Substitutions in a minibinder against a Prevotella esterase

The site on this esterase, from an unclassified Prevotella, posed a problem of mixed chemistry. Aromatic and other nonpolar side chains lay among charged and polar ones, mostly on loops. A binder had to cover the oily surfaces while leaving the polar groups with partners or access to water.

The target sequence, possibly one domain of the enzyme, was: MEKTEILINKRNCRMYGNVDANYVLIQPVDEHNLEVLDEEVDMIAGAVDESFLLVAYPIEQWLEELSPWSTPPVFGKQAFGDGAADTLQVIIKQMIPALRDKRVVAKSPIYIIGGYSLAGLFALWVGCQSNMFQAVVAASPSVWFPRWLEFAEHHPQHVKAVYLSLGDREEHTRNQQMVLVGECIRRQYELCQQQVGMSSILEWNPGNHFQQSVERTAKGFIWALRQLSAS

The starting binder, a helical design of 89 residues, was: GMSFAEIKDEFEEMMEDILEELAKLNAEDEDDDDDDDDDEDDAEFREEQADELEFLYYFSMQQHGAQLSSRERAELYELFQAMLRRINR

The predicted pose of the binder on its target:
């Protein structure tokens, strides 16, 4: 896969893939994701024939930039911010136009938003807020986020495909909020299954939140590409 | 954002809380109760605490890591690993 970079919002966004790609995978990433992103992309490219471009958007303040609304600390001492709307605006108003203006994508590409953990929650939230995307990849998403399921029950997805996964040990925690994650992701899946014409899956992986996150994220994008290309 | 020293203090505070809870469990085991369920509860507690420590480490790196030096990041990683080893003993 060709590896290039593009400057968006004063941030250097790594890109993998072809300049005429029909599918654009957008993934908010932290530094750990970036260190293993080559492996993630290799897994996707080895599993699909579809031409894609993956664009990694580096997040500097994870809890501020990916959260849909402010909430007191759930873990540790750091509260969550409400910056998801600003991040979405950067993607829609700066990143996507720049990709088209520089001709790094096909004329009418299909956009997929995805990520792991809080970036997976962000992807689900984006799918409720925008018509730009055709699929959401939410691997081990932070669906325990306070009031998330209450919001999701009133805001259907606009996408055609939603991938959900969770480690089977993730609900085994003493944290009073995060312990709800299994219950929450089952409800999220039910909501997706109720949407007529939308494909969805809930995949369970062995292990805790931190095991095999590269493979888990790649499997989500592979599934989404296959769903959208089969249509 | 939190400084390196503040992040390190948060890790040390969590470790102190974990060791305090383990000390309580060990004091209860000194009673004349030889129930095997106590050993399984201790192991489950240790696993859950290791997971919570892992969450603290990764959330801290996700929130602050880009603003830390390579040396500071390596030092936090080594602290995290040392604490995991103490939990798993």
């Amino acid at each position: 896969m060709e590896k290039t970079e593009i400057l968006i919002n004063k941030r250097n966004c790594r890109m993998y893939g072809n300049v005429d790609a029909n599918y654009v995978l957008i993934q908010p990433v932290d530094e750990h994701n970036l260190e293993v992103l080559d492996e993630e992309v290799d897994m996707i490219a080895g599993a699909v024939d579809e031409s894609f471009l993956l664009v990694a958007y580096p997040i500097e303040q994870w809890l501020e930039e990916l959260s849909p609304w402010s909430t007191p600390p759930v873990f540790g001492k750091q509260a969550f911010g409400d910056g998801a709307a600003d991040t979405l605006q950067v993607i829609i108003k700066q990143m996507i136009p720049a990709l088209r203006d520089k001709r790094v994508v096909a004329k009418s590409p299909i956009y997929i938003i995805g990520g792991y953990s809080l970036a997976g929650l962000f992807a689900l939230w984006v799918g409720c807020q925008s018509n730009m995307f055709q699929a959401v990849v939410a691997a081990s998403p932070s669906v325990w986020f306070p009031r998330w399921l209450e919001f999701a029950e009133h805001h259907p997805q606009h996408v055609k495909a939603v991938y959900l996964s969770l480690g089977d040990r993730e609900e085994h925690t003493r944290n009073q909020q995060m312990v709800l994650v299994g219950e929450c992701i089952r409800r999220q899946y039910e909501l997706c299954q109720q949407q007529v014409g939308m494909s969805s899956i809930l995949e369970w992986n062995p292990g805790n939140h931190f095991q095999q996150s590269v493979e888990r994220t790649a499997k989500g994008f592979i599934w989404a590409l296959r769903q959208l290309s089969a249509s | 954002g939190m400084s390196f020293a503040e992040i390190k203090d948060e890790f040390e505070e969590m470790m102190e809380d974990i060791l305090e809870e383990l000390a309580k469990l060990n004091a209860e085991d000194e009673d004349d109760d030889d129930d095997d369920d106590d050993d399984e509860d201790d192991a489950e507690f240790r696993e859950e605490q290791a997971d919570e420590l892992e969450f603290l480490y990764y959330f801290s790196m996700q929130q602050h890591g880009a603003q830390l030096s390579s040396r500071e990041r390596a030092e936090l990683y080594e602290l995290f690993q040392a604490m995991l080893r103490r939990i798993n003993r």

All structures and binding outcomes here were predicted by computation, and none was measured. A script made each candidate from the template, meaning the best design so far, and the two were then compared. Target residues are labelled as such, and all others belong to the binder.

The first candidate combined M14L in helix 1 with L56F and F59L in helix 2. All three original residues rested against target F75, and F59 also reached target M178. Predicted affinity was about the same, and the template stayed. L14 and F56 made no steady contact, while L59 lay against target L63 and F75. Y58 picked up target H32, which may have helped offset the losses.

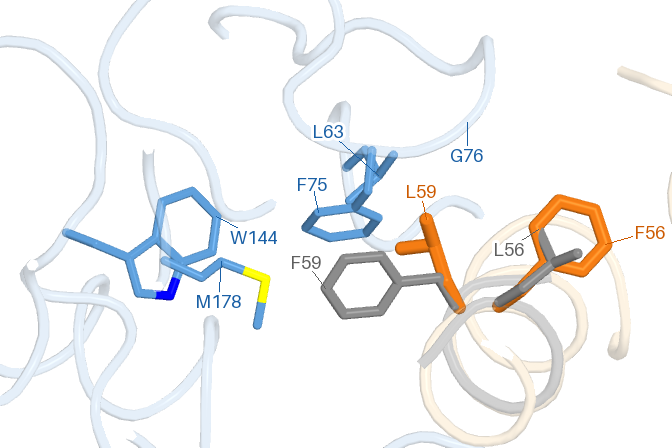
F59L and L56F near target L63, F75 and M178, with old side chains in gray, new ones in orange and target residues in blue. These views use one predicted model apiece and draw its polar contacts as dashes; the discussion ignores those that don't recur across predictions.

Next came Q63Y in helix 2. The glutamine lay against target Q61 and L63 and hydrogen-bonded to the backbone of target W62 and L63. The candidate was predicted to bind worse and was dropped. The tyrosine could not be placed with confidence, so any explanation is tentative, but a rigid ring probably could not reproduce the bonds of a slim, flexible amide.

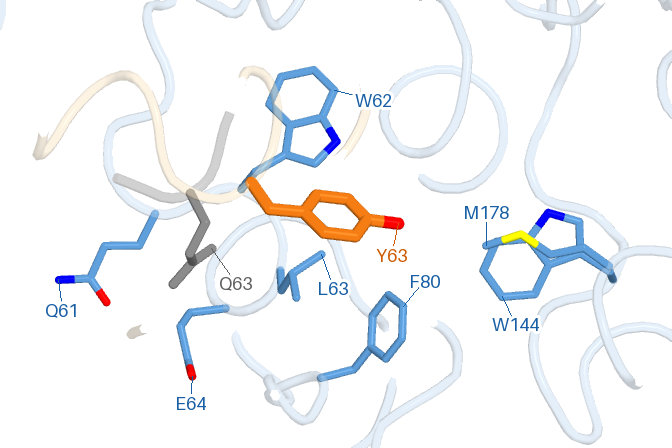
Q63Y with target Q61, W62, L63 and E64.

F55W changed a helix 2 residue that sat among target F75, M178, H209 and F210. Predicted affinity increased, and this became the template. The tryptophan kept the same partners, and F59 gained target F80, although D51 lost its hydrogen bond to target N208. The larger indole ring probably filled this mostly nonpolar space more completely.

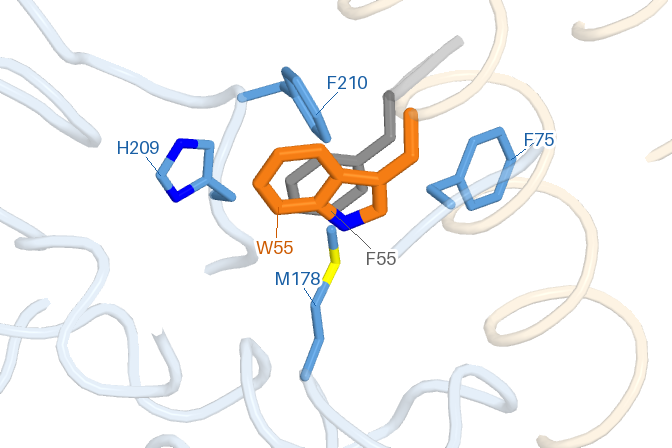
F55W among target F75, M178, H209 and F210.

E48L replaced a helix 2 glutamate that lay along target R174 but, in this template, formed no salt bridge with it. The candidate was predicted to bind better, so L48 was carried forward. The leucine touched both target T173 and R174, while E52 gained a salt bridge to that arginine and A66 met target E60. Leucine plausibly suited the hydrocarbon stem of the arginine, leaving its charged tip to E52.

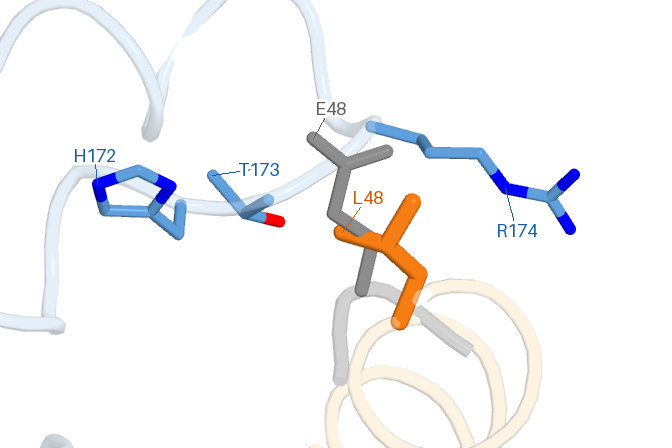
E48L beside target H172, T173 and R174.

The next candidate carried E47M, L48E and A66D, all in helix 2. E47 had formed a salt bridge with target R169, L48 had covered target T173 and R174, and A66 had touched target E60. Predicted affinity decreased sharply, and the template was retained. M47 only grazed target R169, E48 lay against target H172 and R174, and D66 hardly reached target E31 and E60. Losing a salt bridge and bringing an acid near other acids could both have hurt, but their effects could not be separated.

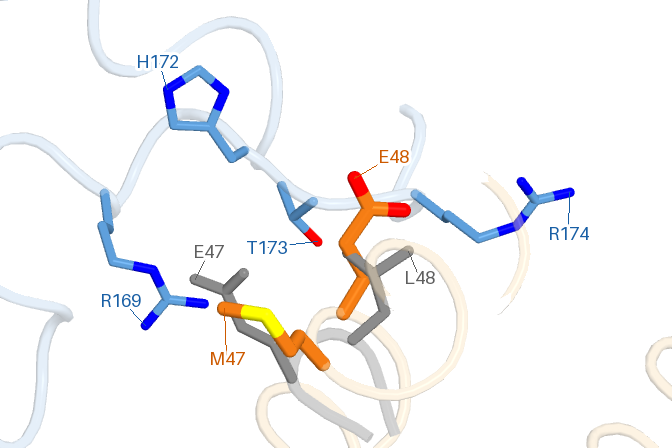
L48E and E47M near target R169, H172, T173 and R174.

W55Y exchanged the tryptophan that contacted target F75, M178, H209 and F210. This candidate was predicted to bind far worse and was discarded. Tyrosine touched the same residues, but M14 and E52 both lost target F75. With phenylalanine, tryptophan and tyrosine all sharing the same partners, contacts alone explained little. Tyrosine may have given up the indole's breadth while adding a hydroxyl that was costly to bury.

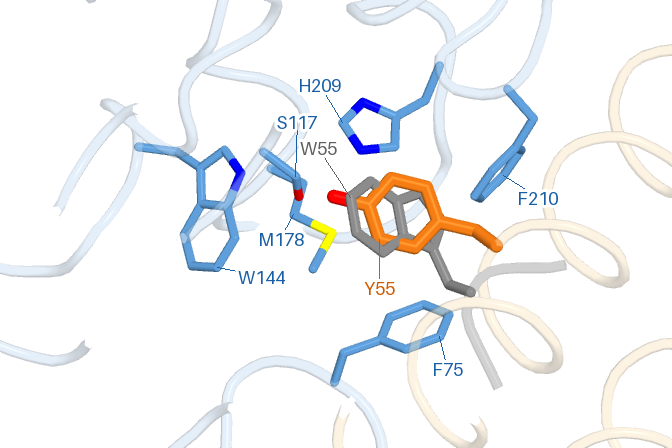
W55Y with target F75, S117, W144, M178, H209 and F210.

In helix 1, E13L replaced a glutamate that formed a salt bridge with target K77. Predicted affinity decreased, so E13 stayed. The leucine found no steady partner, E10 lost its hold on target K77, and M14 left target F75. Despite new hydrogen bonds from Y58, the result suggested that the charge pair helped hold helix 1 against this loop.

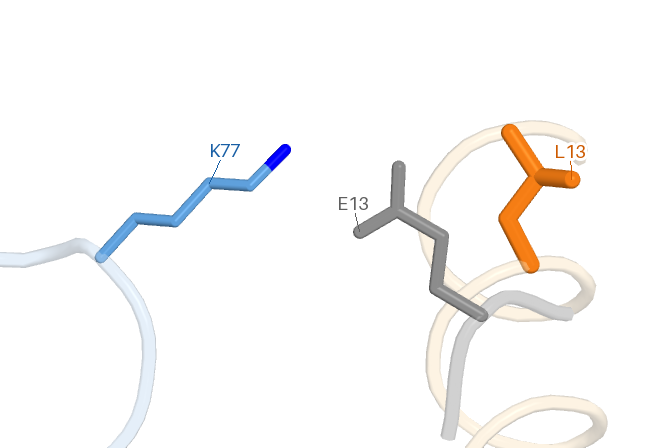
E13L and target K77.

I7L in helix 1 was then combined with D51V and E54Q in helix 2. I7 had no steady contact, D51 hydrogen-bonded to target T173, and E54 hydrogen-bonded to target N208 while touching target F210. The combination was predicted to bind better, and all three substitutions entered the template. L7 brushed target Q78, V51 lightly touched target N208 and F210, and Q54 kept only target F210. Q63 gained a hydrogen bond to the backbone of target E64. Removing two charges beside an aromatic ring may have made that surface easier to bury, though no substitution could be credited individually.

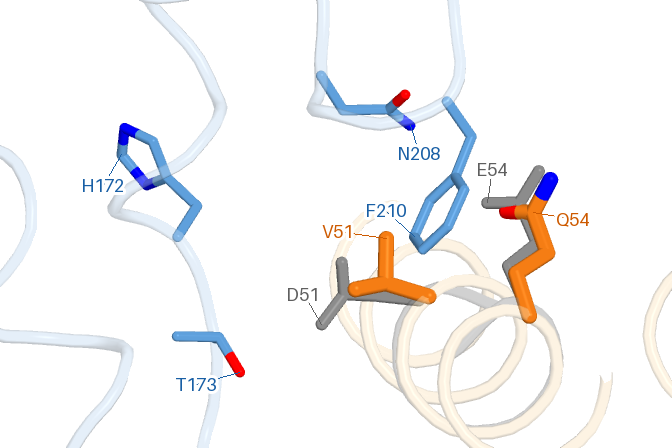
D51V and E54Q near target H172, T173, N208 and F210.

Another candidate paired E10D with F59L. E10 lay against target K77 and hydrogen-bonded to its backbone, while F59 contacted target L63, F80, W144 and M178. Predicted affinity held roughly level, and neither was adopted. D10 formed a salt bridge with target K77, and L59 touched only target F75. As in the first candidate, leucine seemed tolerable at 59, although the new charge pair could have masked a cost.

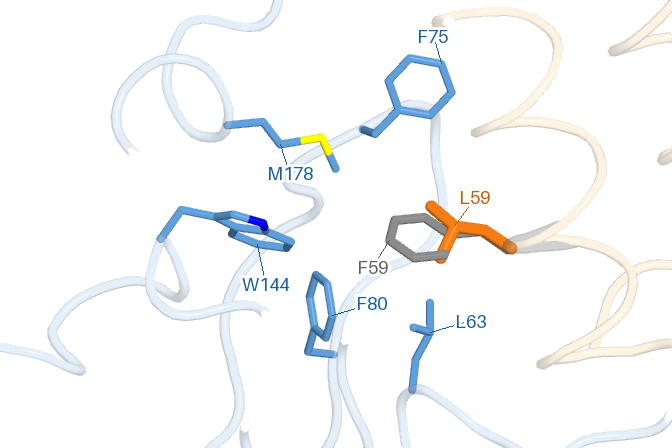
F59L with target L63, F75, F80, W144 and M178.

R73K altered a helix 3 residue with no steady target contact. The candidate was predicted to bind about as well as the template, which was kept. The lysine formed a salt bridge with target E31. Such a pair may gain little if it is exposed, since water already satisfies both charges.

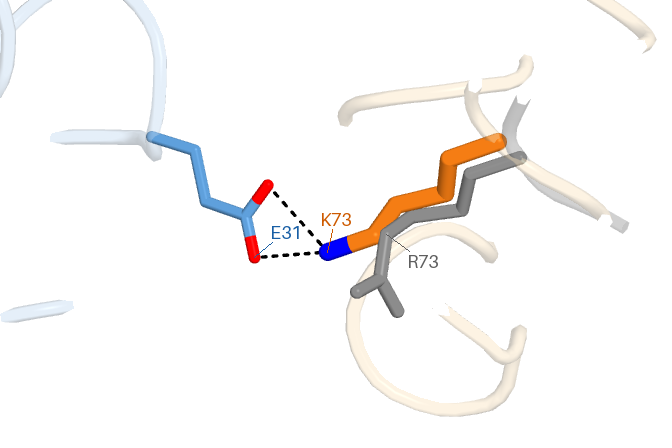
R73K and target E31.

F45W enlarged a helix 2 residue that only skimmed target R174. Predicted affinity was essentially unchanged, and F45 remained. The tryptophan made no steady contact. Unlike position 55, this one apparently offered no enclosing surface for a larger ring.

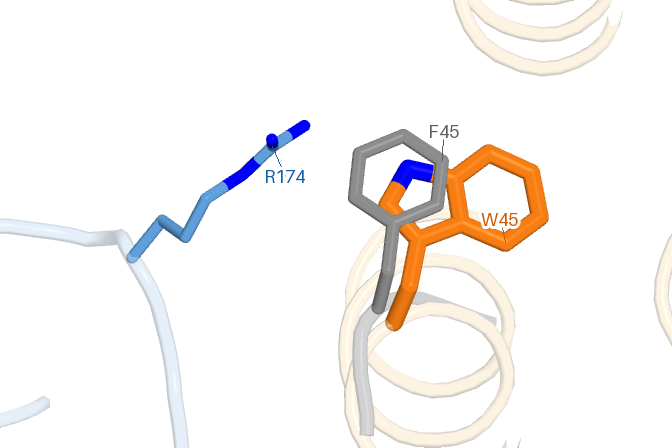
F45W near target R174.

D31K reversed a charge in the binder's acidic loop, where the aspartate had no steady target partner. The prediction showed no real change in binding, and the template stood. The lysine also found no partner, probably because it lay too far from the interface.

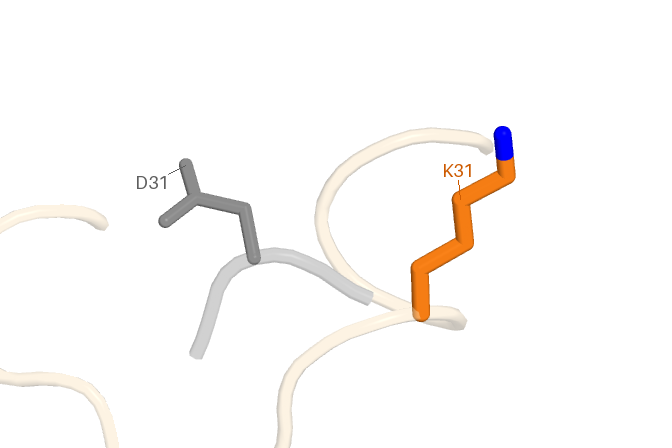
D31K, with the old binder laid onto the new pose and no target residue close enough to draw.

E21A in helix 1 came together with L56R in helix 2. E21 had lightly touched target R174, and L56 had lightly touched target F75. Predicted affinity decreased steeply, and both were rejected. A21 had no steady contact. R56 pressed against target F75, while M14 lost that ring and E10 lost target K77. The long, charged arginine may have displaced helix 1, though removing an acid near target R174 could also have contributed.

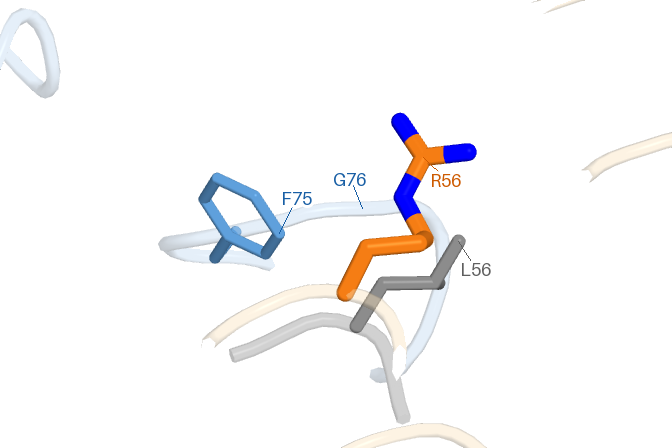
L56R beside target F75 and G76.

L7F, E52D and H64R were tried together. L7 had brushed target Q78, E52 had touched target F75 while pairing with target R174, and H64, in helix 2, had hydrogen-bonded to target Q78. The candidate was predicted to bind worse and was set aside. F7 and R64 made no steady contact, and D52 kept the salt bridge but lost target F75. E10 and M14 also lost contacts. Aspartate was perhaps too short to serve both partners, but the losses at target Q78 could have mattered as much.

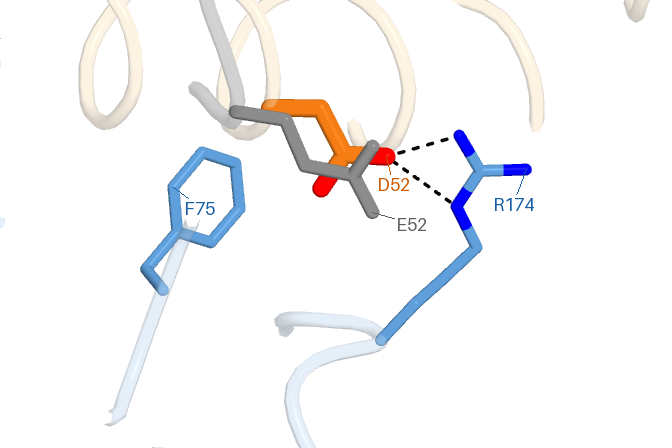
E52D with target F75 and R174.

H64N, on its own, replaced the histidine that hydrogen-bonded to target Q78. Predicted affinity stayed about the same, leaving the template as it was. Asparagine preserved the bond, which suggested that a compact polar group could do the job without a ring.

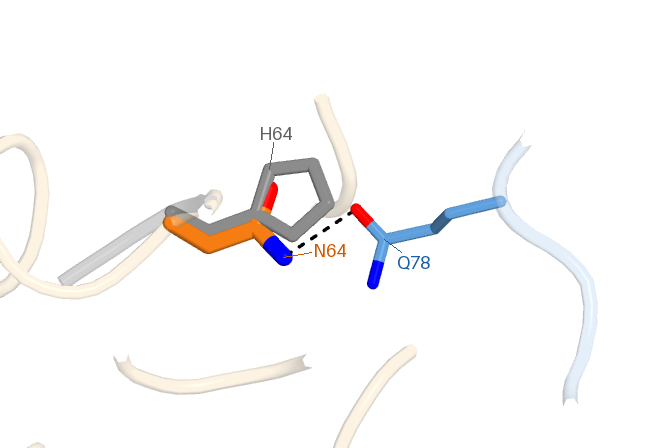
H64N and target Q78.

The following candidate joined E44D and L48E in helix 2. E44 had formed a salt bridge with target R169, and L48 had lain against target H172, T173 and R174. It was predicted to bind comparably and was not carried forward. D44 kept its salt bridge. E48 touched target H172 and T173 and paired with target R174, while E52 lost its own bridge to that arginine. The acids appeared to trade one partner, and leucine's earlier advantage evidently depended on its surroundings.

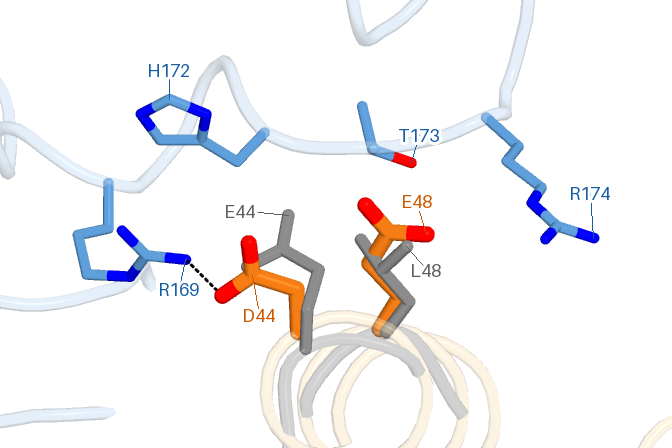
L48E and E44D near target R169, H172, T173 and R174.

Q49L, in helix 2, was combined with H64N. Q49 had only grazed target R174, and H64 had hydrogen-bonded to target Q78. Predicted affinity increased, and the pair entered the template. L49 still only grazed the arginine, and N64 kept the hydrogen bond. Nearby, E47 gained a hydrogen bond to target N208, and V51 settled against target N208 and F210. Since H64N alone had been neutral, Q49L was implicated, either by itself or in combination. Its own contacts did not explain the gain, which may have come from a subtle reseating of the helix.

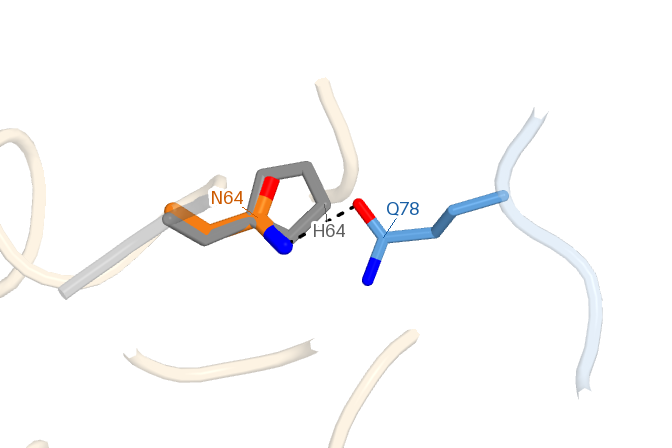
H64N beside target Q78.

D17K, Y58V and F80Y spanned the three helices. D17 and F80 had no steady target contact, while Y58 touched target H32 and F210. Predicted affinity hardly moved, and the template was kept. K17 and Y80 found no partners, V58 retained only target F210, and V51 lost that ring. A large aromatic side chain therefore seemed dispensable at 58, at least in this combination.

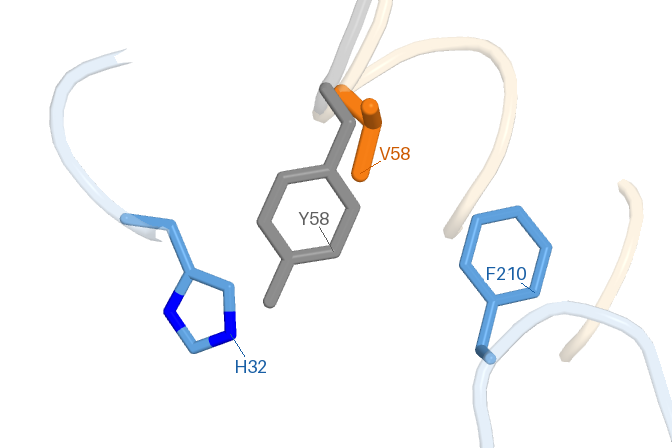
Y58V with target H32 and F210.

The best design overall was the template formed by the Q49L and H64N candidate. It carried I7L, E48L, Q49L, D51V, E54Q, F55W and H64N, had a confidently modelled interface, and was predicted to bind far better than the start.

Its sequence was: GMSFAELKDEFEEMMEDILEELAKLNAEDEDDDDDDDDDEDDAEFRELLAVELQWLYYFSMQQNGAQLSSRERAELYELFQAMLRRINR

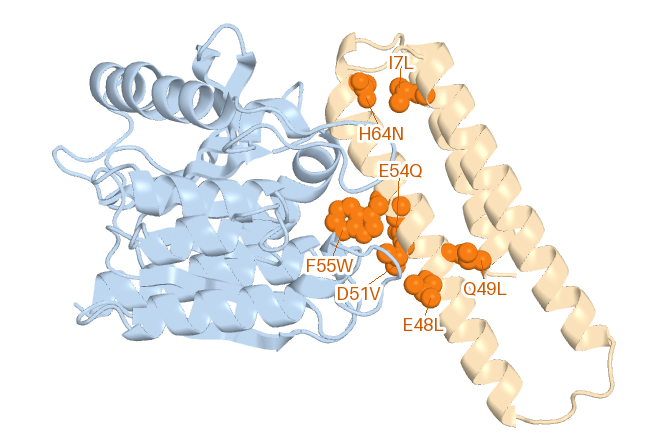
The whole final complex, with the target in pale blue, the binder in pale orange and the side chains that differ from the start as orange spheres.

For this target, the predictions favored a nonpolar center on helix 2. Position 55 did best with tryptophan against target F75, M178, H209 and F210. Beside it, F59 and M14 shared target F75, although candidates with leucine at these positions held level. Uncharged V51 and Q54 lay against target F210 and were favored as part of a group. Leucines at 48 and 49 came with gains near target R174, subject to their neighbors.

Around that center, the predictions favored matched polar partners: acids at 10 and 13 for target K77, E47 for target R169, and E21 and E52 for target R174. Q62 and Q63 supplied amides for target D30 and the backbone around target W62, and a compact polar residue at 64 served target Q78.

The clearest things to avoid were tyrosine at 55 or 63 and loss of the acid at 13. Arginine at 56 or 64, aspartate at 52 or 66, phenylalanine at 7, and removal of the acids at 21 or 47 were suspect, but appeared only in combinations. Changes at the fringe of the site brought little predicted benefit, even when they added a salt bridge.